The target is the ribonuclease P protein component from a Cloacimonadota bacterium.

Target sequence: MARFITRHHEYRSLFPCEFYLRSEHFLAAVTSSDAEFSLGITIGKNIGKAHQRNKLKRRIKAFMRSNEQLLPDGFKLNLIARVGAAQLSWPSLCEQLHQIIQSLKDRSLK

Starting minibinder: SLEATRRQALRFLRRALRTARRLLKYFKNEPEPNQEVIRLIKEIIRLIKAAMKAIKKAKSEEDVREDYAHFQVQAYDTMEAIKKAEQ

In silico complex, binder last:
């Protein structure tokens, strides 16, 4: 078990952020900060055609604006789309974004 | 700028490559090597090298960020598999 603790520390050096949160179609790379909540959105070309990616980005931004009160200060979050994200229904997209926000809030209490 | 963004991404990937190679050596030299972990670390090395290749050819800051993010997704999934294989 000492090996696990040591490897956990070294595994962190493979990533430029403090931790990840995930849902089925998103990965969130998170870093703490002293500022208000900050959001970046990365939707790679493998996710879909340009109009599909632009629509997904607009939907994510709309969700975040409508739920600004849920977003805990002190974090920079880069939300990375996974394959399938552009085909999500609005309710499914909202459910996954709520899941990530809730996970972030759970981390901020610790 | 594009070159500053590329340089930063490559710096992170070079550091990740050094760490992954050190981990590979460690796991290969255990008294009872875990072959699944070894295979998965070799996969991470391959992913790092592929990301470096793509980022060296990237033509915009957006392409660099997208190439790096793609690596992050693949690496995250592989690291989760390593954690399970160590249990």
């Amino acid at each position: 078990m000492a090996r696990f603790i040591t490897r956990h520390h070294e595994y962190r050096s493979l990533f430029p952020c403090e931790f990840y949160l995930r849902s089925e179609h998103f990965l969130a790379a998170v870093t703490s900060s002293d500022a208000e909540f900050s959001l970046g959105i990365t939707i790679g070309k493998n996710i879909g055609k340009a109009h599909q990616r632009n629509k997904l980005k607009r939907r994510i931004k709309a969700f975040m604006r409508s739920n600004e009160q849920l977003l805990p200060d002190g974090f920079k979050l880069n939300l990375i789309a996974r394959v399938g994200a552009a085909q999500l229904s609005w309710p499914s997209l909202c459910e996954q974004l709520h899941q990530i926000i809730q996970s972030l809030k759970d981390r901020s209490l610790k | 700028s594009l070159e500053a963004t590329r340089r930063q991404a490559l710096r992170f990937l070079r550091r990740a490559l050094r760490t992954a190679r050190r981990l590979l050596k460690y796991f290969k030299n255990e008294p009872e090597p875990n072959q699944e972990v070894i295979r998965l670390i070799k996969e991470i090395i391959r992913l790092i090298k592929a990301a470096m290749k793509a980022i060296k050819k990237a033509k915009s800051e957006e392409d660099v960020r997208e190439d790096y993010a793609h690596f992050q997704v693949q690496a995250y999934d592989t690291m989760e598999a390593i954690k399970k294989a160590e249990q």

Every structure and outcome here is a computed prediction, untested by experiment.

## Variant 1: F12G, A16D, E66K, Y68W

The starting design is the first reference. Its Phe12 (helix 1) and Tyr68 (helix 3) rest on the target's Pro16, while Ala16 meets target Leu14 and Glu66 meets target Gly44.

Together, the swaps make the modelled interface deteriorate sharply. Trp68 still reaches Pro16, but Gly12 loses it. Asp16 puts a charge against greasy Leu14, and Lys66 sits near the target's like-charged Arg53. Any of these could contribute.

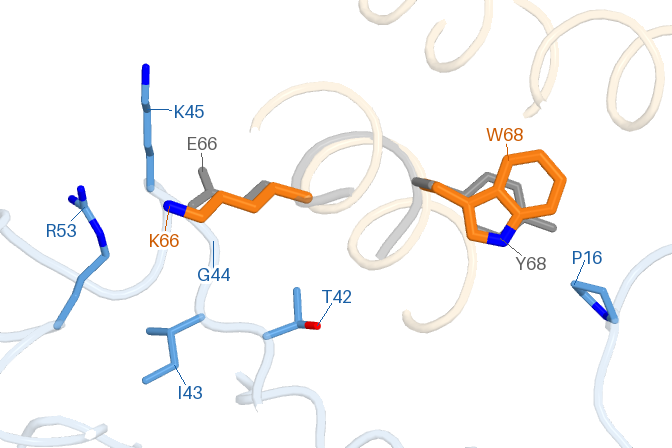
E66K and Y68W near target Pro16, Gly44 and Arg53, with old side chains gray, new ones orange and target residues blue. Only one of the repeated predictions is pictured each time, with dashes for its possible hydrogen bonds; the text counts only contacts that most of the models share.

## Variant 2: Y26N, R65Y, E66L, I82G

The binder's Tyr26, Glu66 and Ile82 lie against target Arg7, Gly44 and Tyr11, respectively, and its Arg65 grazes Thr42.

Predicted binding hardly changes. The binder shifts, and Tyr65 settles against target His8, Tyr11, Arg12 and Phe15, hydrogen bonding to the His8 backbone. Asn26 and Gly82 lose contact and Leu66 only skims the surface, so gains and losses may cancel.

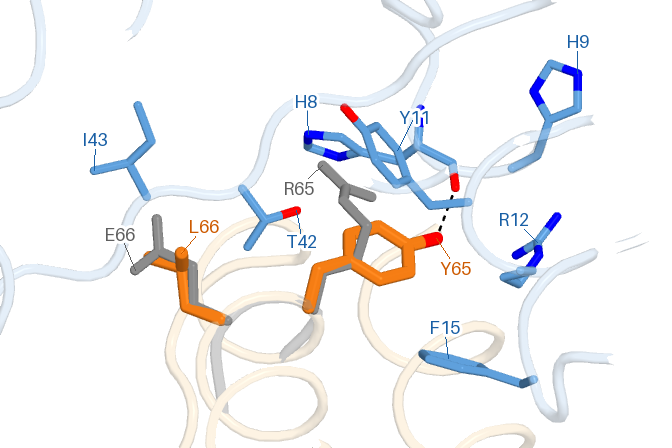
R65Y and E66L near target His8, Tyr11, Phe15 and Thr42, with the old binder laid onto the new pose.

## Variant 3: V73I

Val73, on binder helix 3, touches the target's Leu27 and Arg82.

The modelled interaction gets stronger, and this variant becomes the reference. Ile73 keeps both neighbors and also reaches target Ile80. Its extra carbon probably fills out the fit against this hydrophobic patch of strands.

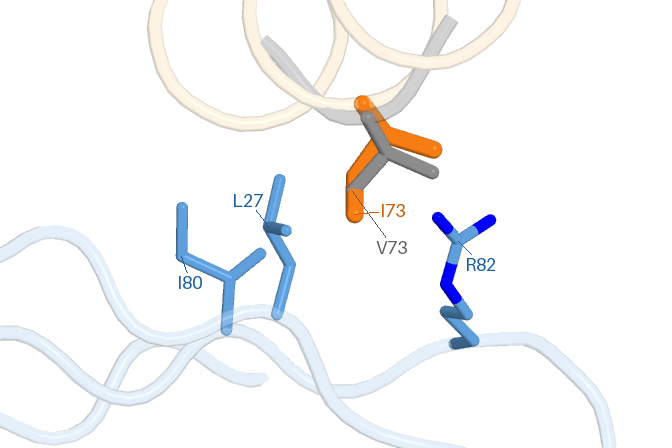
V73I beside target Leu27, Ile80 and Arg82.

## Variant 4: T19H, R22T, L23V, Q72M

On binder helix 1, Thr19 hydrogen bonds to target Ser13 and touches Leu14, Arg22 brushes Glu10, and Leu23 covers Glu10 and Tyr11. On helix 3, Gln72 hydrogen bonds to target Tyr20 and touches Ile80.

The set is predicted to diminish binding greatly. His19 keeps the Ser13 bond but loses Leu14, Thr22 loses contact, and Val23 no longer reaches Tyr11. Met72 nestles among target Phe15, Tyr20 and Ile80 without the hydrogen bond. Thinner packing and that missing bond are both plausible causes.

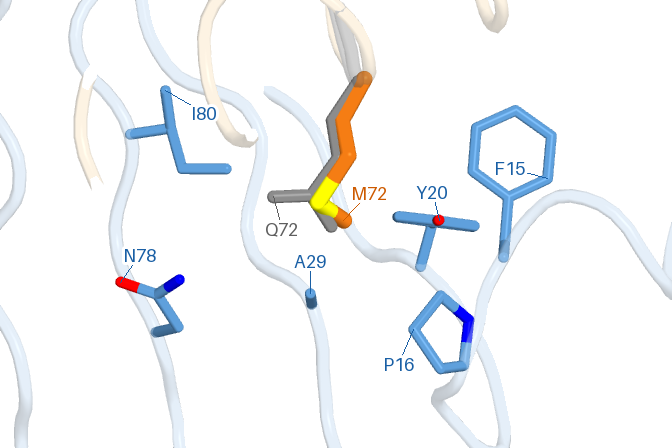
Q72M among target Phe15, Tyr20 and Ile80.

## Variant 5: A20E, E66D, Y68D, D77E

The binder's Ala20 grazes target Leu14, and its Tyr68 covers Pro16. Binder Glu66 and Asp77 form salt bridges with target Lys45 and Arg82.

The modelled interaction gets much weaker. Glu77 keeps its bridge and Glu20 hydrogen bonds to target His8, but the shorter Asp66 loses Lys45 and Asp68 leaves Pro16. The pose shifts, taking binder Ala16 and Thr19 off Leu14. The new polar contact apparently cannot offset these losses.

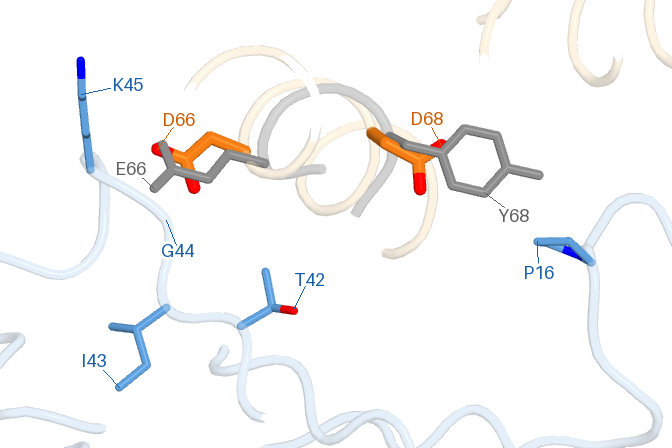
E66D and Y68D near target Pro16, Gly44 and Lys45.

## Variant 6: A69G

Ala69, on binder helix 3, sets its methyl group against target Thr42 and Ile80.

The modelled interface holds steady, and the swap is not kept. Gly69 only brushes those residues, so the methyl seems to add little.

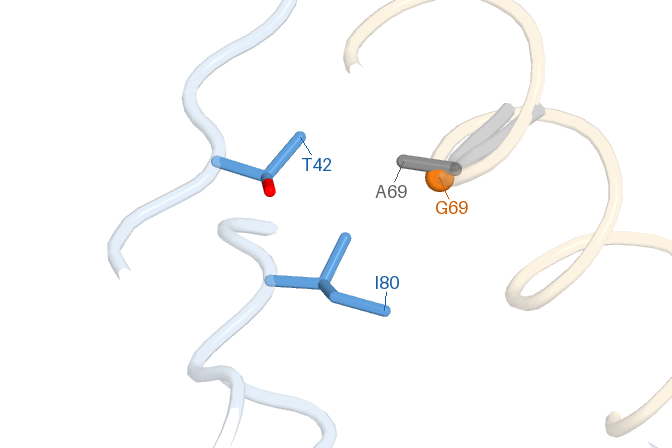
A69G opposite target Thr42 and Ile80.

## Variant 7: L23E

Binder Leu23 leans on Glu10 and Tyr11 in the target's helix.

Predicted binding stays about level. Glu23 forms a salt bridge with target Arg7, but gives up the packing and approaches negative Glu10. Those costs may cancel the new attraction.

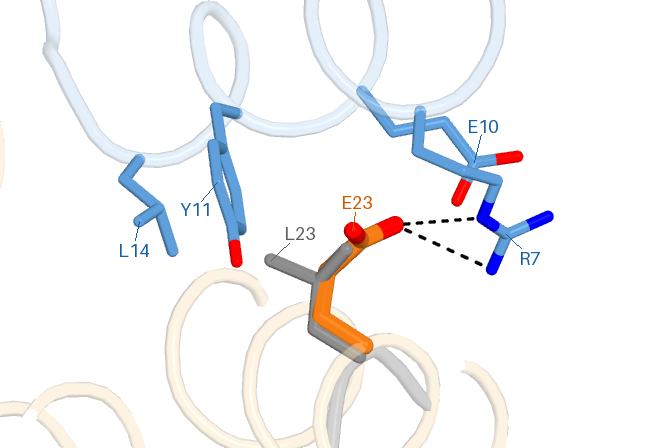
L23E near target Arg7, Glu10 and Tyr11.

## Variant 8: M79Y

Met79, late in binder helix 3, contacts the target's Tyr11 and Phe15.

There is no clear change in the modelled interaction. Tyr79 meets the same rings, and Ile44 on binder helix 2 picks up target Leu14. An aromatic side chain evidently fits without doing the job better.

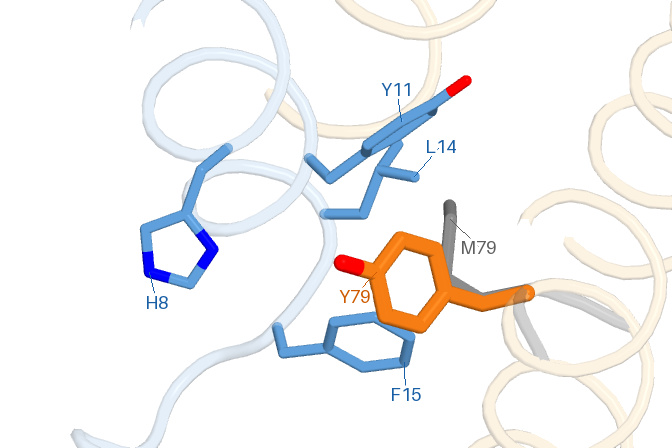
M79Y beside target Tyr11 and Phe15.

## Variant 9: F27E, E30Y, R65E, M79F

Binder Phe27 and Arg65 make glancing contact with target Tyr11 and Thr42. Glu30, in a binder loop, pairs with target Arg3, and Met79 again starts against Tyr11 and Phe15.

The modelled interface is much as before. Glu27 bridges to target Arg3 and Arg7, while Tyr30 simply rests against Arg3. Glu65 remains marginal, and Phe79 keeps methionine's partners. The acid may just have moved to an equally useful spot.

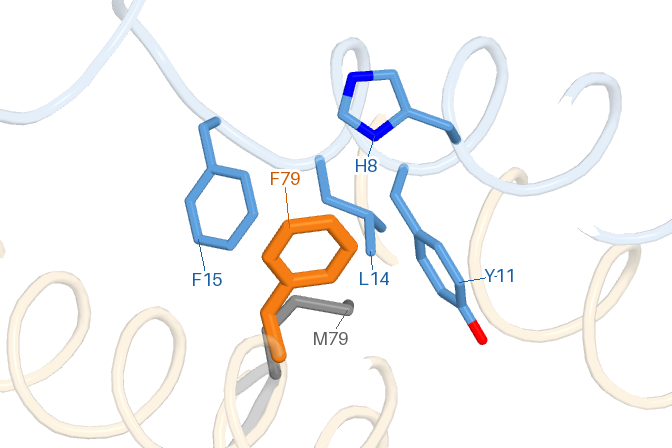
M79F beside target Tyr11 and Phe15.

## Variant 10: E30G

This swap removes binder Glu30, the loop residue that forms a salt bridge with target Arg3.

Predicted binding is essentially unchanged, although Gly30 makes no lasting contact. The bridge looks dispensable, perhaps because water competes well for charges at an interface's edge.

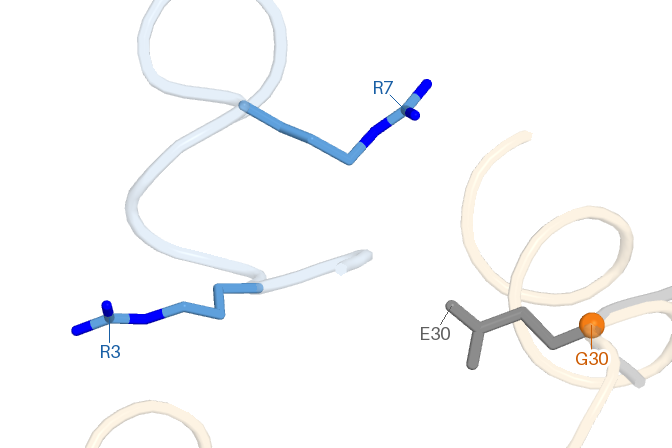
E30G near target Arg3 and Arg7.

## Variant 11: E86K

Glu86, at the end of binder helix 3, hydrogen bonds to target Tyr11.

Reversing its charge is predicted to boost binding, giving a new reference. Lys86 itself has no stable partner. The pose shifts so that binder Thr5 and Gln8 meet target Arg12, while Ala16 and Thr19 leave target Leu14 and Leu23 leaves Tyr11. These contacts do not clearly explain the gain.

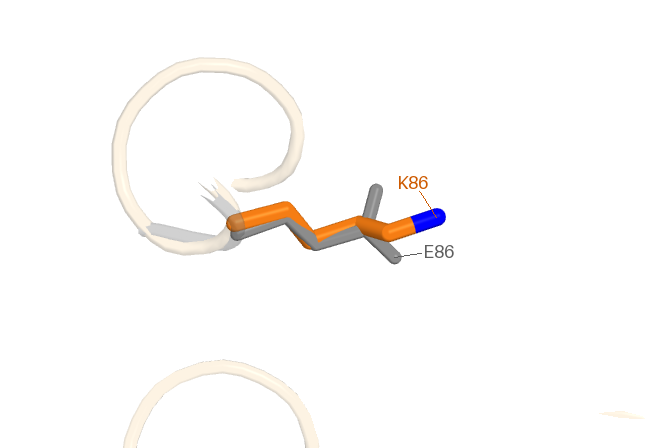
E86K, with the old binder laid onto the new pose and no target residue close enough to draw.

## Variant 12: D63S, E66D, I73F, E80K

On binder helix 3, Asp63 and Glu66 both pair with target Lys45. Ile73 sits against target Leu27, Ile80 and Arg82, and Glu80 skims Arg22.

The modelled interface deteriorates severely, and the binder's placement is too uncertain to read contacts from. Removing or shortening the acids at Lys45, crowding position 73 with a ring, or putting lysine near target Arg22 could each be responsible.

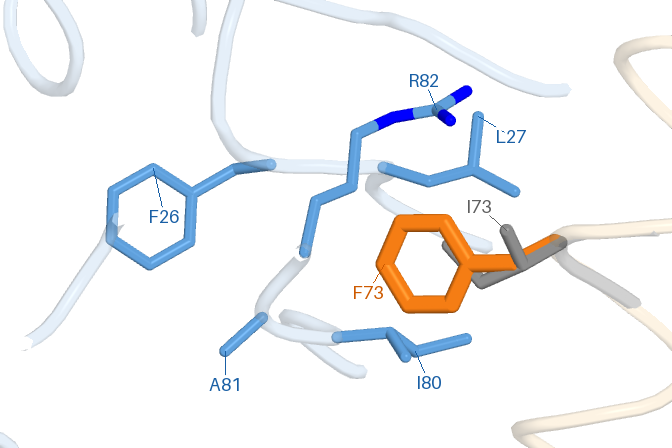
I73F near target Leu27, Ile80 and Arg82, with the variant laid onto the earlier design's pose.

## Variant 13: A69G, Q72E, M79L, K86E

In the reference, binder Ala69 touches target Thr42 and Ile80, and Gln72 lies against Tyr20 and Ile80, hydrogen bonding to the tyrosine. Binder Met79 and Lys86 have no steady partners.

The modelled interface improves, and all four swaps carry forward. Glu72 keeps the Tyr20 bond, Leu79 meets target Tyr11 and Leu14, and Gly69 makes only light contact. The restored Glu86 hydrogen bonds to Tyr11 and bridges to target Arg7. Helix 1 shifts off target Arg12 and back onto Leu14.

A carboxylate may accept tyrosine's hydrogen bond better than an amide does, but no swap can take sole credit. Both charges at position 86 have now accompanied gains, so context seems to matter.

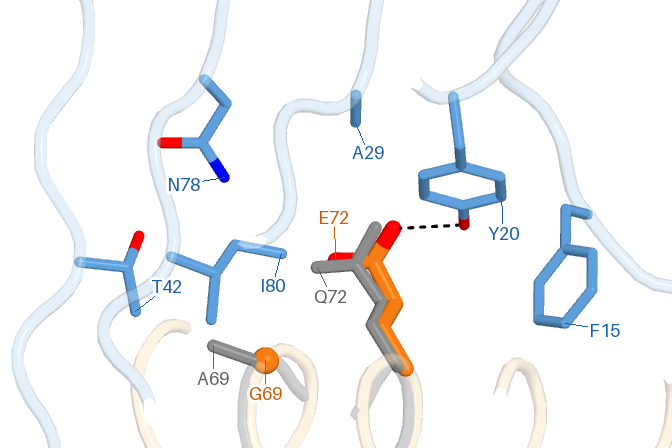
Q72E and A69G near target Tyr20, Thr42 and Ile80, with the old binder laid onto the new pose.

## Variant 14: T19E, H70N, Y76F, L79E

Binder Thr19 touches target Glu10, Ser13 and Leu14, His70 grazes Asn46, and Leu79 covers Tyr11 and Leu14. Binder Tyr76 lies across target Tyr20, Arg22 and Leu27, hydrogen bonding to the arginine.

The modelled interaction gets weaker. Phe76 keeps the packing but loses the bond, and Asn70 loses contact. Glu79 holds Tyr11, adding a backbone hydrogen bond, but leaves Leu14, which Glu19 scarcely reaches. Binder Glu86 also loses target Arg7. Charges beside greasy Leu14 and the missing hydroxyl are reasonable suspects.

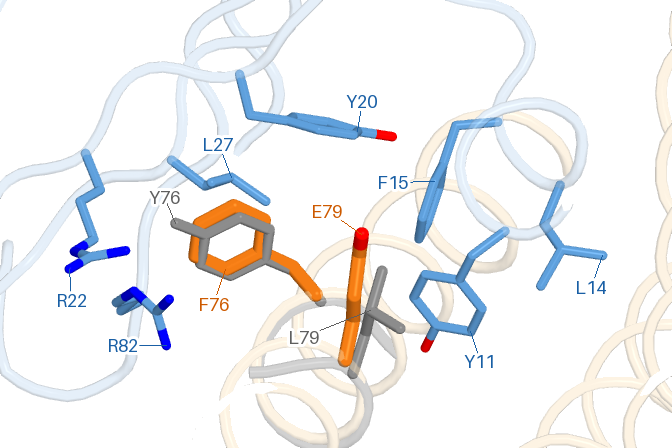
Y76F and L79E near target Tyr11, Leu14, Tyr20 and Arg22.

## Variant 15: L79A

This time binder Leu79, the neighbor of target Tyr11 and Leu14, changes alone.

Predicted binding barely moves, even though Ala79 has no steady contact. Bulk here appears optional, which suggests that lost leucine packing alone does not explain the previous result.

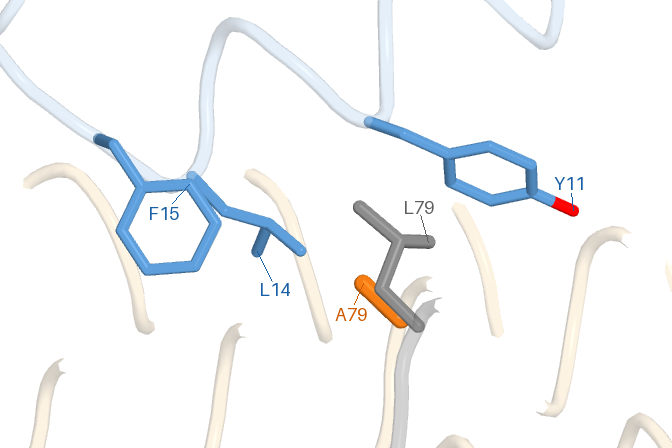
L79A opposite target Tyr11, Leu14 and Phe15.

## Variant 16: R22Q, E66L, A75E, E80D

Binder Arg22 pairs with target Glu10, and Glu66 pairs with Lys45 while touching Ile43 and Gly44. Binder Ala75 sits against target Phe15, and Glu80 brushes the target's Arg22.

A steep drop in binding is predicted. Gln22 and Leu66 lose their salt bridges, although Asp80 gains one with target Arg22. Glu75 trades Phe15 for a hydrogen bond to Tyr11, and the pose shifts. E66L appeared in neutral variant 2, so the other swaps may matter, particularly the charge introduced at a hydrophobic contact.

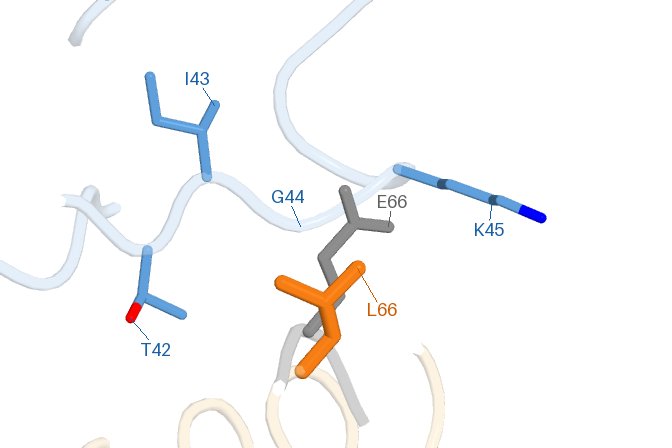
E66L near target Ile43, Gly44 and Lys45.

## Variant 17: Y26K, G69A, E72Q, I73V

Binder Tyr26 and Glu72 hydrogen bond to target Arg7 and Tyr20. Gly69 skims target Thr42 and Ile80, and Ile73 contacts Leu27, Ile80 and Arg82.

The modelled interface deteriorates. Lys26 pairs with target Glu10 instead, Ala69 regains its packing, and Val73 keeps isoleucine's neighbors. Gln72 retains the hydrogen bond but packs less against Tyr20. The result fits the earlier advantage of Ile73, though the other swaps may contribute.

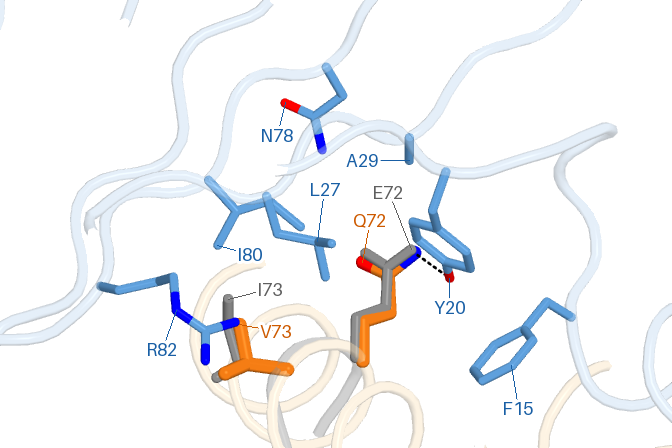
E72Q and I73V near target Tyr20, Leu27, Ile80 and Arg82.

## What this target wants

The best design is variant 13, which differs from the start by A69G, Q72E, V73I and M79L. Its interface is confidently modelled, and its predicted binding is far stronger.

Final sequence: SLEATRRQALRFLRRALRTARRLLKYFKNEPEPNQEVIRLIKEIIRLIKAAMKAIKKAKSEEDVREDYGHFEIQAYDTLEAIKKAEQ

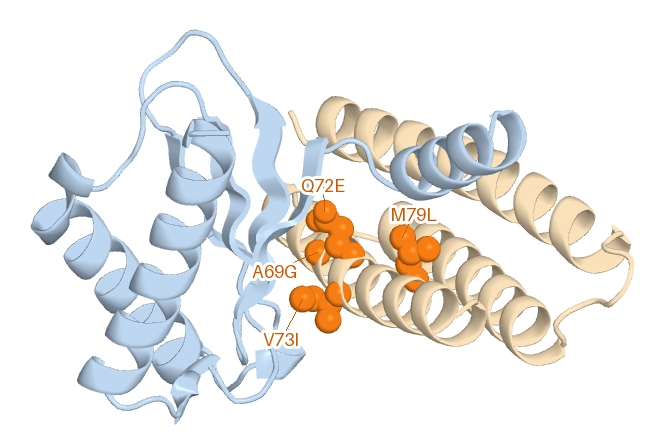
The final complex, with the target pale blue, the binder pale orange and side chains that differ from the start as orange spheres.

The predictions favor a close fit between binder helix 3 and the target's strands. The clearest evidence is for isoleucine at 73, against target Leu27, Ile80 and Arg82. Nearby, the best design uses Glu72 to hydrogen bond to target Tyr20, and Tyr76 to combine packing with a bond to target Arg22.

Evidence from grouped swaps favors keeping binder Phe12 and Tyr68 on target Pro16, and small, uncharged Ala16, Thr19 and Ala75 against target Leu14 and Phe15. It also supports keeping binder Asp63 and Glu66 at target Lys45, while an acid at 77 pairs with target Arg82. Binder positions 23, 30, 69 and 79 tolerate the single swaps tried, and the preferred charge at 86 appears to depend on context.

The models argue against putting charges on the target's hydrophobic Leu14–Pro16 stretch, shortening or reversing the acid at binder position 66, and expecting an extra salt bridge to make up for lost packing.